A binder to this site on the ribonuclease E inhibitor RraB from Actinomycetes had to satisfy three kinds of chemistry at once: an exposed strand edge with backbone hydrogen bonds to offer, a helix bearing nonpolar side chains, and a sheet face that mixed tyrosines with acidic residues.

Target sequence: MGWSLRTMLSRFDRRPIDPEERSPQLGLKYKDLMLLDAIQKQGGDLLAPRHVLHYLYFASSGAAARARDELVAAGWHAQARDPLSEYPDQWGVVAEQHDVVLEPDFVRTATDLMEAVAARGDGEYDGWEASA

Starting minibinder, 73 residues: MRRVPLETYVADVRGEIYVIAVLDDGGLRARLVADFRSQRDVPYELVEELEFESADALRRYLREGYRRSVLRR

Predicted complex (target, then binder):
Amino acid sequence: MGWSLRTMLSRFDRRPIDPEERSPQLGLKYKDLMLLDAIQKQGGDLLAPRHVLHYLYFASSGAAARARDELVAAGWHAQARDPLSEYPDQWGVVAEQHDVVLEPDFVRTATDLMEAVAARGDGEYDGWEASA
Amino acid sequence: MRRVPLETYVADVRGEIYVIAVLDDGGLRARLVADFRSQRDVPYELVEELEFESADALRRYLREGYRRSVLRR
């Protein structure tokens, strides 16, 4: 798989890259390809099982609870969290899985799900992280 | 005193890529390594490793970074 961050950037260094645009080769958004490349640069074999977490935020506790329930029904371990004191109108939802391989289909399906869940609750999807 | 990283995470926050070291006392270090809104690698001379006491503090910082980026659009 020849999609290192350096290789990907060198192919587009004369044209802007929209991180929300999808690569035609893999169907992943470029920001997700960049994250996969960054994981690999940390010395990771992308075929190794990893801990993955996704972060969503909602304007009400009810919206966060519904989003959590949707994510649990979809097979994620999900928790709704009370806001930080500095941001009393942002209820967080963290969705995680352990021991997953970051195959492109998994990443695409997961991120599409998170964006859809966020949109249904009028929330925000901040992105995801993985152990390296 | 040097704290020892126990594990590393790599995070995407709407096109900003961070390498996050989880430390043995529960603290975290985070470093911005790519910002694809600007469509360039982060220059080495501007790379700053930030320290946080907790995951909540890191998440607060990342939320603020996202909001600053949105406002610049």

In the starting model, the binder's first strand paired with target residues D126 to A132, and its helix lay across the target's sheet. Each effect below rests on an assessment of a predicted interface, so structures and outcomes alike were computed, not measured. Every candidate was made from and compared with the working design, the best one up to that point.

## Candidate 1: R59->L

R59, on the binder's helix, rested against target Y55 and formed a salt bridge with target E129. R59->L rendered the binder less potent in predicted binding, and the mutation was dropped. Leucine found no lasting contact with the target. Shorter and uncharged, it probably lacked both the reach to meet the tyrosine and any attraction to the glutamate.

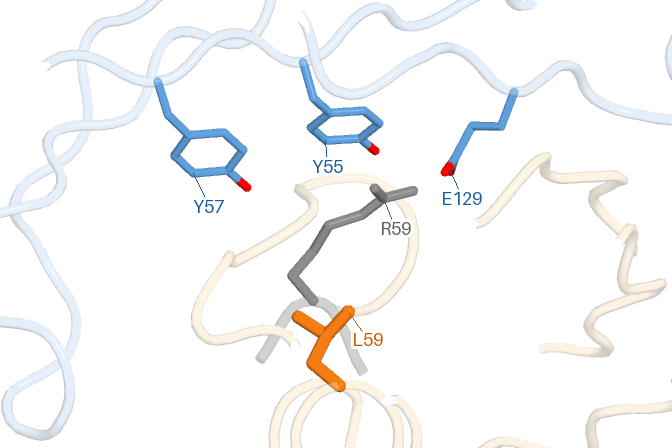
R59->L, with the old side chain in gray, the new one in orange, and target Y55, Y57 and E129 in blue. These views use one predicted model apiece and draw its polar contacts as dashes; the text follows the consensus of the predictions, so the two can differ.

## Candidate 2: V13->E

V13, in the binder's first strand, only grazed target D126. After V13->E, the binder was expected to show a large loss in affinity relative to the working design, so valine stayed. The variant could not be placed reliably on the target. One plausible cause was repulsion between the new carboxylate and that of D126.

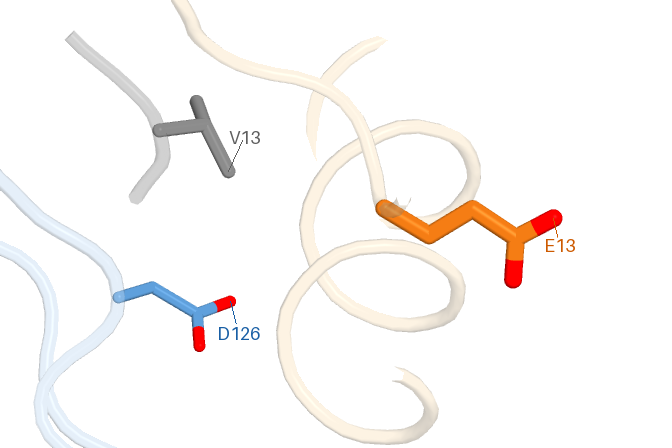
V13->E beside target D126, with the variant laid onto the earlier design's pose.

## Candidate 3: R63->T

R63, on the binder's helix, formed salt bridges with target E124 and D126, hydrogen-bonded to Q90 and lay against Y57. With R63->T, the prediction was that the binder might well bind less avidly, and arginine was retained. Threonine merely brushed Y57 and Q90, and binder D56, R60 and E64 also lost contacts. A small neutral side chain apparently could not replace one that spanned so many partners.

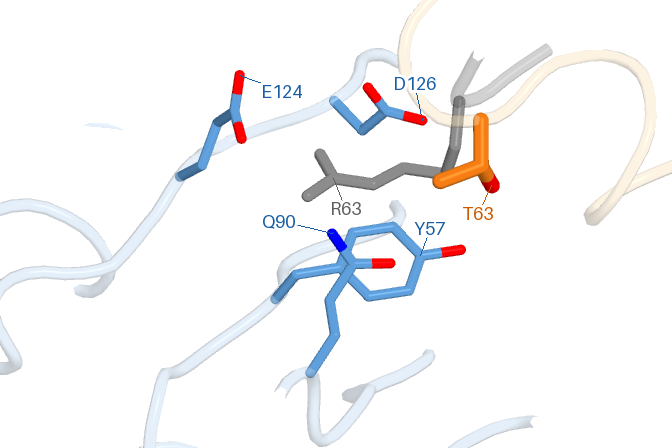
R63->T with target Y57, Q90, E124 and D126.

## Candidate 4: R59->F

This mutation put an aromatic ring in place of the helix arginine that met target Y55 and E129. Grafting R59->F onto the working design loosened its modelled grip, and it was set aside. Phenylalanine made no consistent target contact, even with the tyrosine, and the binder shifted. Taken with the leucine result, this suggested that hydrophobic bulk was a poor substitute for the salt bridge.

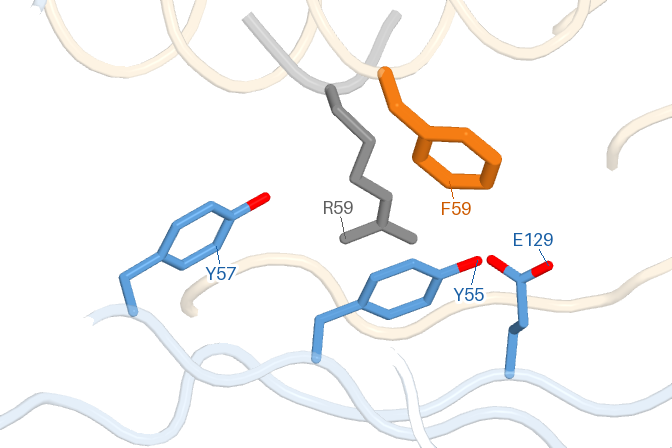
R59->F with target Y55, Y57 and E129.

## Candidate 5: I17->E

I17, in the binder's second strand, nestled against M34 and L35 of the target helix. After I17->E, the binder was predicted to bind far more loosely, so isoleucine remained. No trustworthy bound arrangement emerged. The likely problem was the cost of stripping water from a charged group to set it against nonpolar side chains.

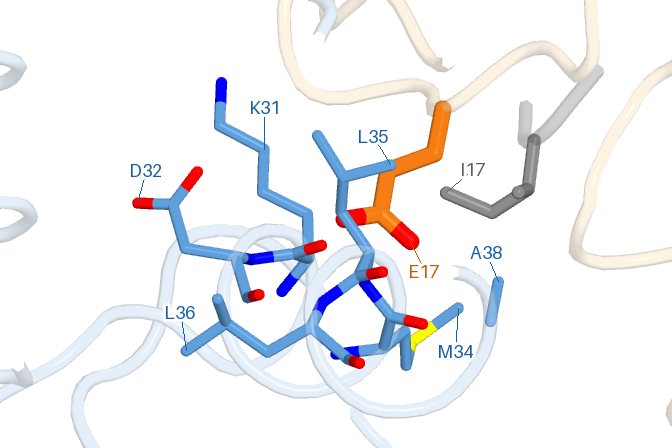
I17->E near target K31, D32, M34, L35, L36 and A38, with the variant laid onto the earlier design's pose.

## Candidate 6: A11->W

A11 sat midway along the binder's pairing strand, touching target E129. A11->W made the binder much less potent in computed binding and was discarded. The complex was too uncertain for new contacts to be read. Tryptophan may have been too large to fit where the two backbones had to approach closely.

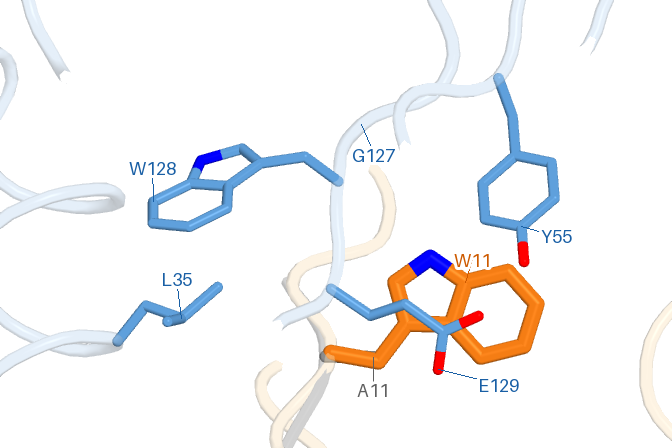
A11->W with target L35, Y55, G127, W128 and E129.

## Candidate 7: A11->V

The same alanine beside target E129 was next exchanged for valine. After A11->V, the binder was expected to show a steep drop in affinity, and alanine was kept. Valine still touched E129, but the binder moved, and its V10, R60 and R63 each lost a contact. Since even two added methyl groups were so costly, this position seemed to have very little spare room.

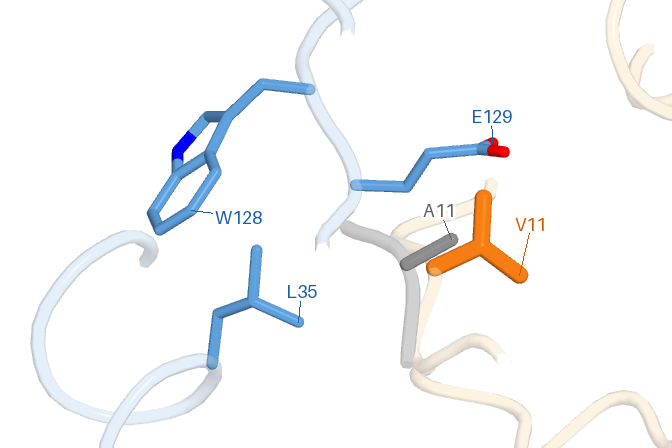
A11->V with target L35, W128 and E129.

## Candidate 8: R63->W

Tryptophan replaced the helix arginine that engaged target Y57, Q90, E124 and D126. With R63->W, the modelled binder bound less avidly, leaving the working design as it was. The ring settled against target Y87 and Q90 in a shifted complex, but the position's salt bridges were gone, and binder R59 lost its hold on target Y55 and E129. The new packing evidently did not repay the lost charge pairing.

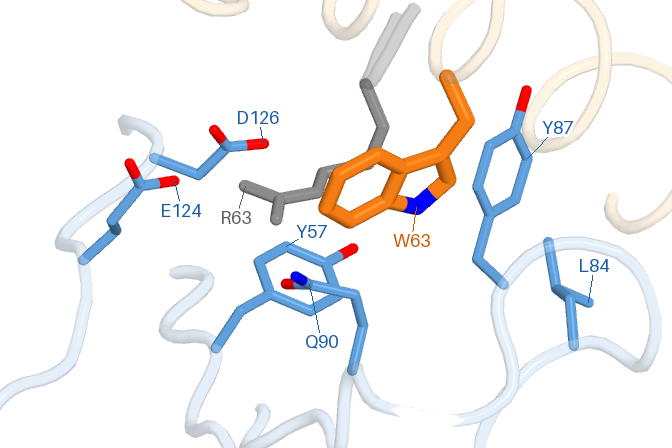
R63->W with target Y57, L84, Y87, Q90, E124 and D126.

## Candidate 9: R63->V

Here binder R63, the partner of target E124 and D126, became a small branched hydrophobe. Introducing R63->V weakened the working design's predicted grip, and it was not carried forward. Valine had no stable partner, the binder repositioned, and its D12 parted from target L35. Polar, aromatic and aliphatic replacements had all fallen short, pointing to a need for arginine's length and positive charge.

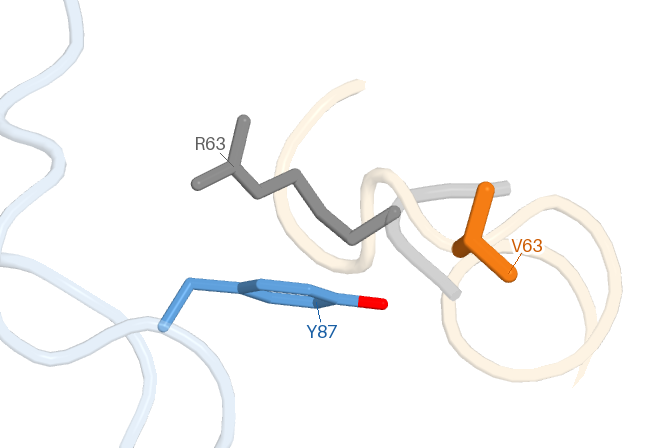
R63->V near target Y87, with the old binder laid onto the new pose.

## Candidate 10: V13->F

The first-strand valine that skimmed target D126 was changed to phenylalanine. After V13->F, the binder was predicted to bind tighter, and this became the working design. The ring packed against D126. Binder R59 gained a hydrogen bond to the backbone of target W128, binder R60 reached target Y57, and binder D41 paired with target K41, although some other contacts lapsed. The ring may have filled space that valine left open and helped seat the helix.

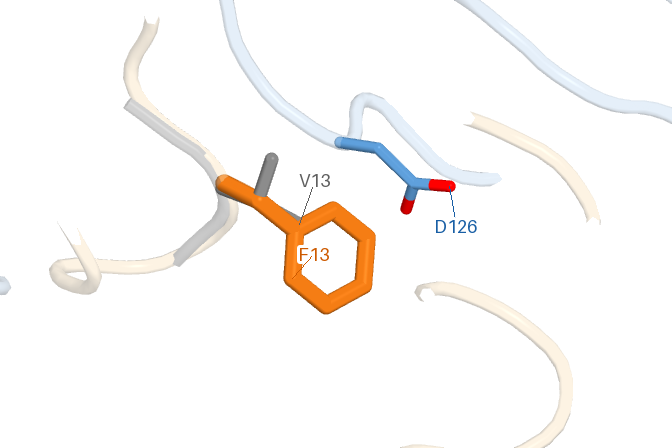
V13->F beside target D126.

## Candidate 11: D12->E

D12, in the binder's first strand, shared a backbone hydrogen bond with target W128, touched K31 and L35, and lay near the like-charged D32. D12->E rendered the binder neither appreciably more nor less potent in predicted binding, so aspartate stayed. Glutamate kept the same contacts, though binder R14 lost some with target D126 and binder R59 gained one. The extra methylene presumably mattered little because this residue's backbone bond and charge were preserved.

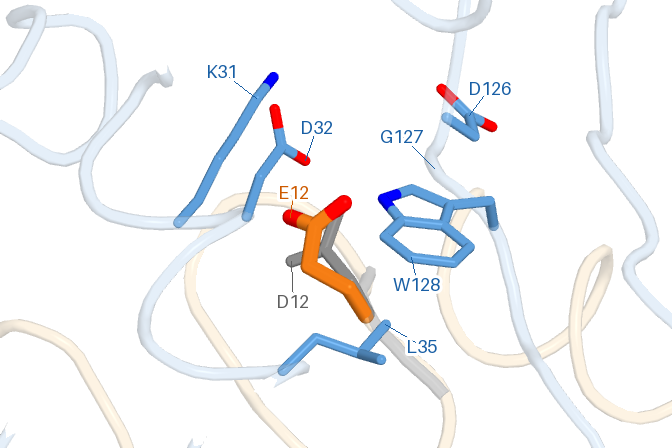
D12->E with target K31, D32, L35, D126, G127 and W128.

## Candidate 12: R14->M

In the working design, binder R14, in the loop after the first strand, formed salt bridges with target E124 and D126 and a backbone hydrogen bond with D126. After R14->M, the binder was expected to show a loss in affinity, and the mutation was dropped. Methionine kept only the backbone bond. Binder Q39 picked up contacts with target P16 and I17, but these apparently did not offset removing a positive charge from the acidic patch.

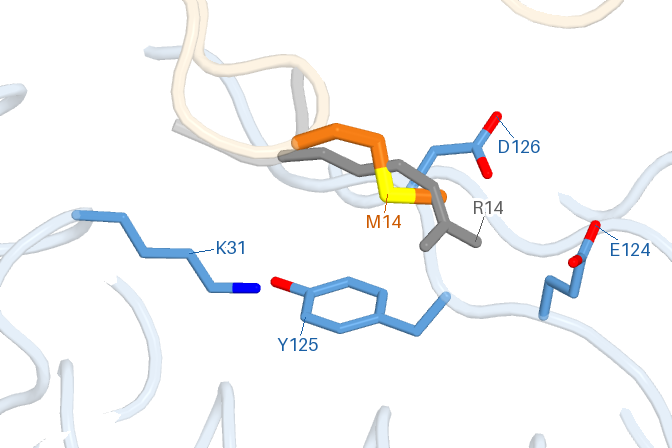
R14->M with target K31, E124, Y125 and D126.

## Candidate 13: F13->L

Leucine replaced the first-strand phenylalanine lying against target D126. With F13->L, the prediction was that the binder might well bind far less avidly, so phenylalanine was retained. Leucine made only glancing contact with target Y55 and D126. The binder shifted, and its R59 lost both the W128 hydrogen bond and the E129 salt bridge. This implied that the ring's size or flat shape mattered more than hydrophobicity alone.

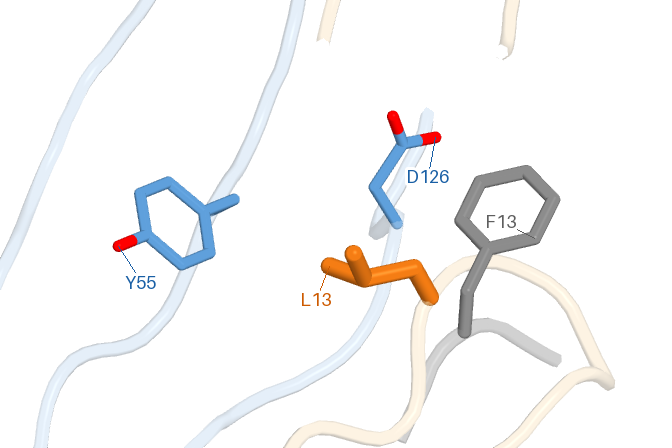
F13->L with target Y55 and D126.

## Candidate 14: V19->I

V19, in the binder's second strand, leaned on Q42 of the target helix. Grafting V19->I onto the working design left its computed grip about the same, and valine stayed. Isoleucine met the same glutamine, with no changes elsewhere. The added carbon seemed to have room but nothing further to engage.

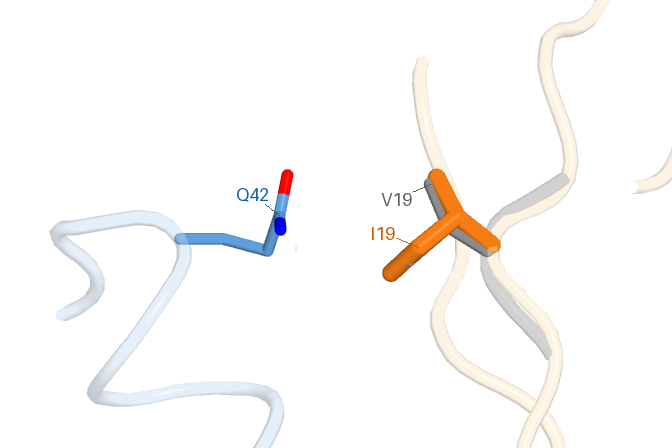
V19->I beside target Q42.

## Candidate 15: A34->D

A34, in the binder's third strand, lightly touched target M34. After A34->D, the binder was predicted to bind tighter, and the mutation joined V13->F in the working design. Aspartate packed more fully against the methionine, which may have helped. However, it also sat near the like-charged target D37, and the salt bridge from binder D41 to target K41 disappeared, so the contacts did not clearly explain the gain.

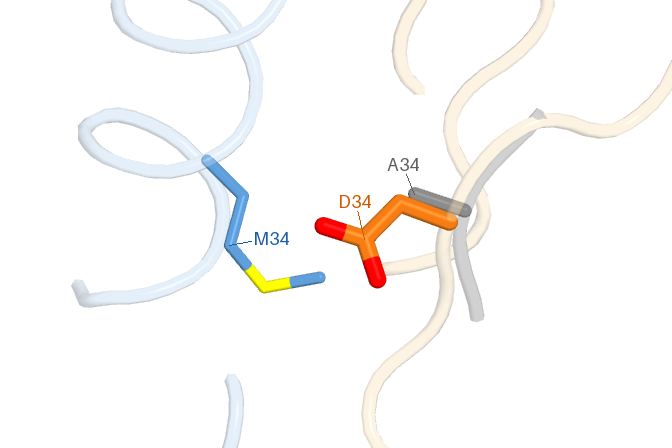
Binder A34->D beside target M34.

## Candidate 16: S38->P

S38, in a binder loop, made marginal contact with target R15 and P16. S38->P left the binder about as potent as before in predicted binding and was not adopted. Proline just brushed the target's R14, while binder F36 came to rest against target Y30, K31 and M34. Proline's restricted backbone may have rearranged the loop without any net benefit.

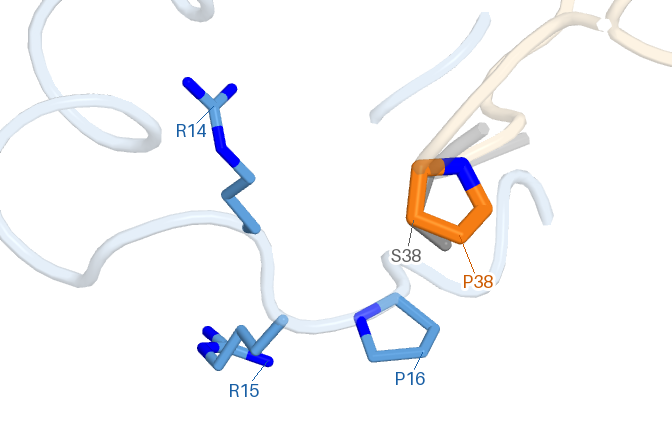
S38->P with target R14, R15 and P16.

## The resulting design and the site's preferences

The best design overall was candidate 15, which carried V13->F and A34->D. Its predicted binding was far better than that of the starting design, and its interface was modelled with confidence.

Final sequence: MRRVPLETYVADFRGEIYVIAVLDDGGLRARLVDDFRSQRDVPYELVEELEFESADALRRYLREGYRRSVLRR

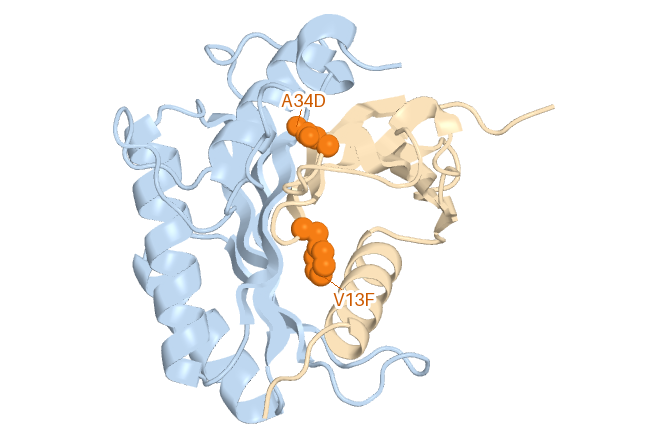
The whole final complex, with the target in pale blue, the binder in pale orange, and the side chains changed by V13->F and A34->D as orange spheres.

The predictions favored a binder built on strand pairing, with the backbones of its T8, V10, D12 and R14 bonded to target A132, A130, W128 and D126. Along that strand, they preferred a very small side chain at binder position 11 and an aromatic ring at 13, while either acidic residue served at 12. Against the target helix, they favored nonpolar I17, accepted valine or isoleucine at 19, and preferred aspartate to alanine at 34 for unclear reasons. Binder Y9, V10, F36, R60, E64 and R67 also contacted the target, but their side chains were never varied.

Above all, the predictions favored long, positively charged side chains facing target E124, D126 and E129, supplied here by binder R14, R59 and R63. The changes to avoid were replacing those arginines with neutral residues, enlarging position 11, trading the ring at 13 for leucine, and placing a negative charge at 13 or 17.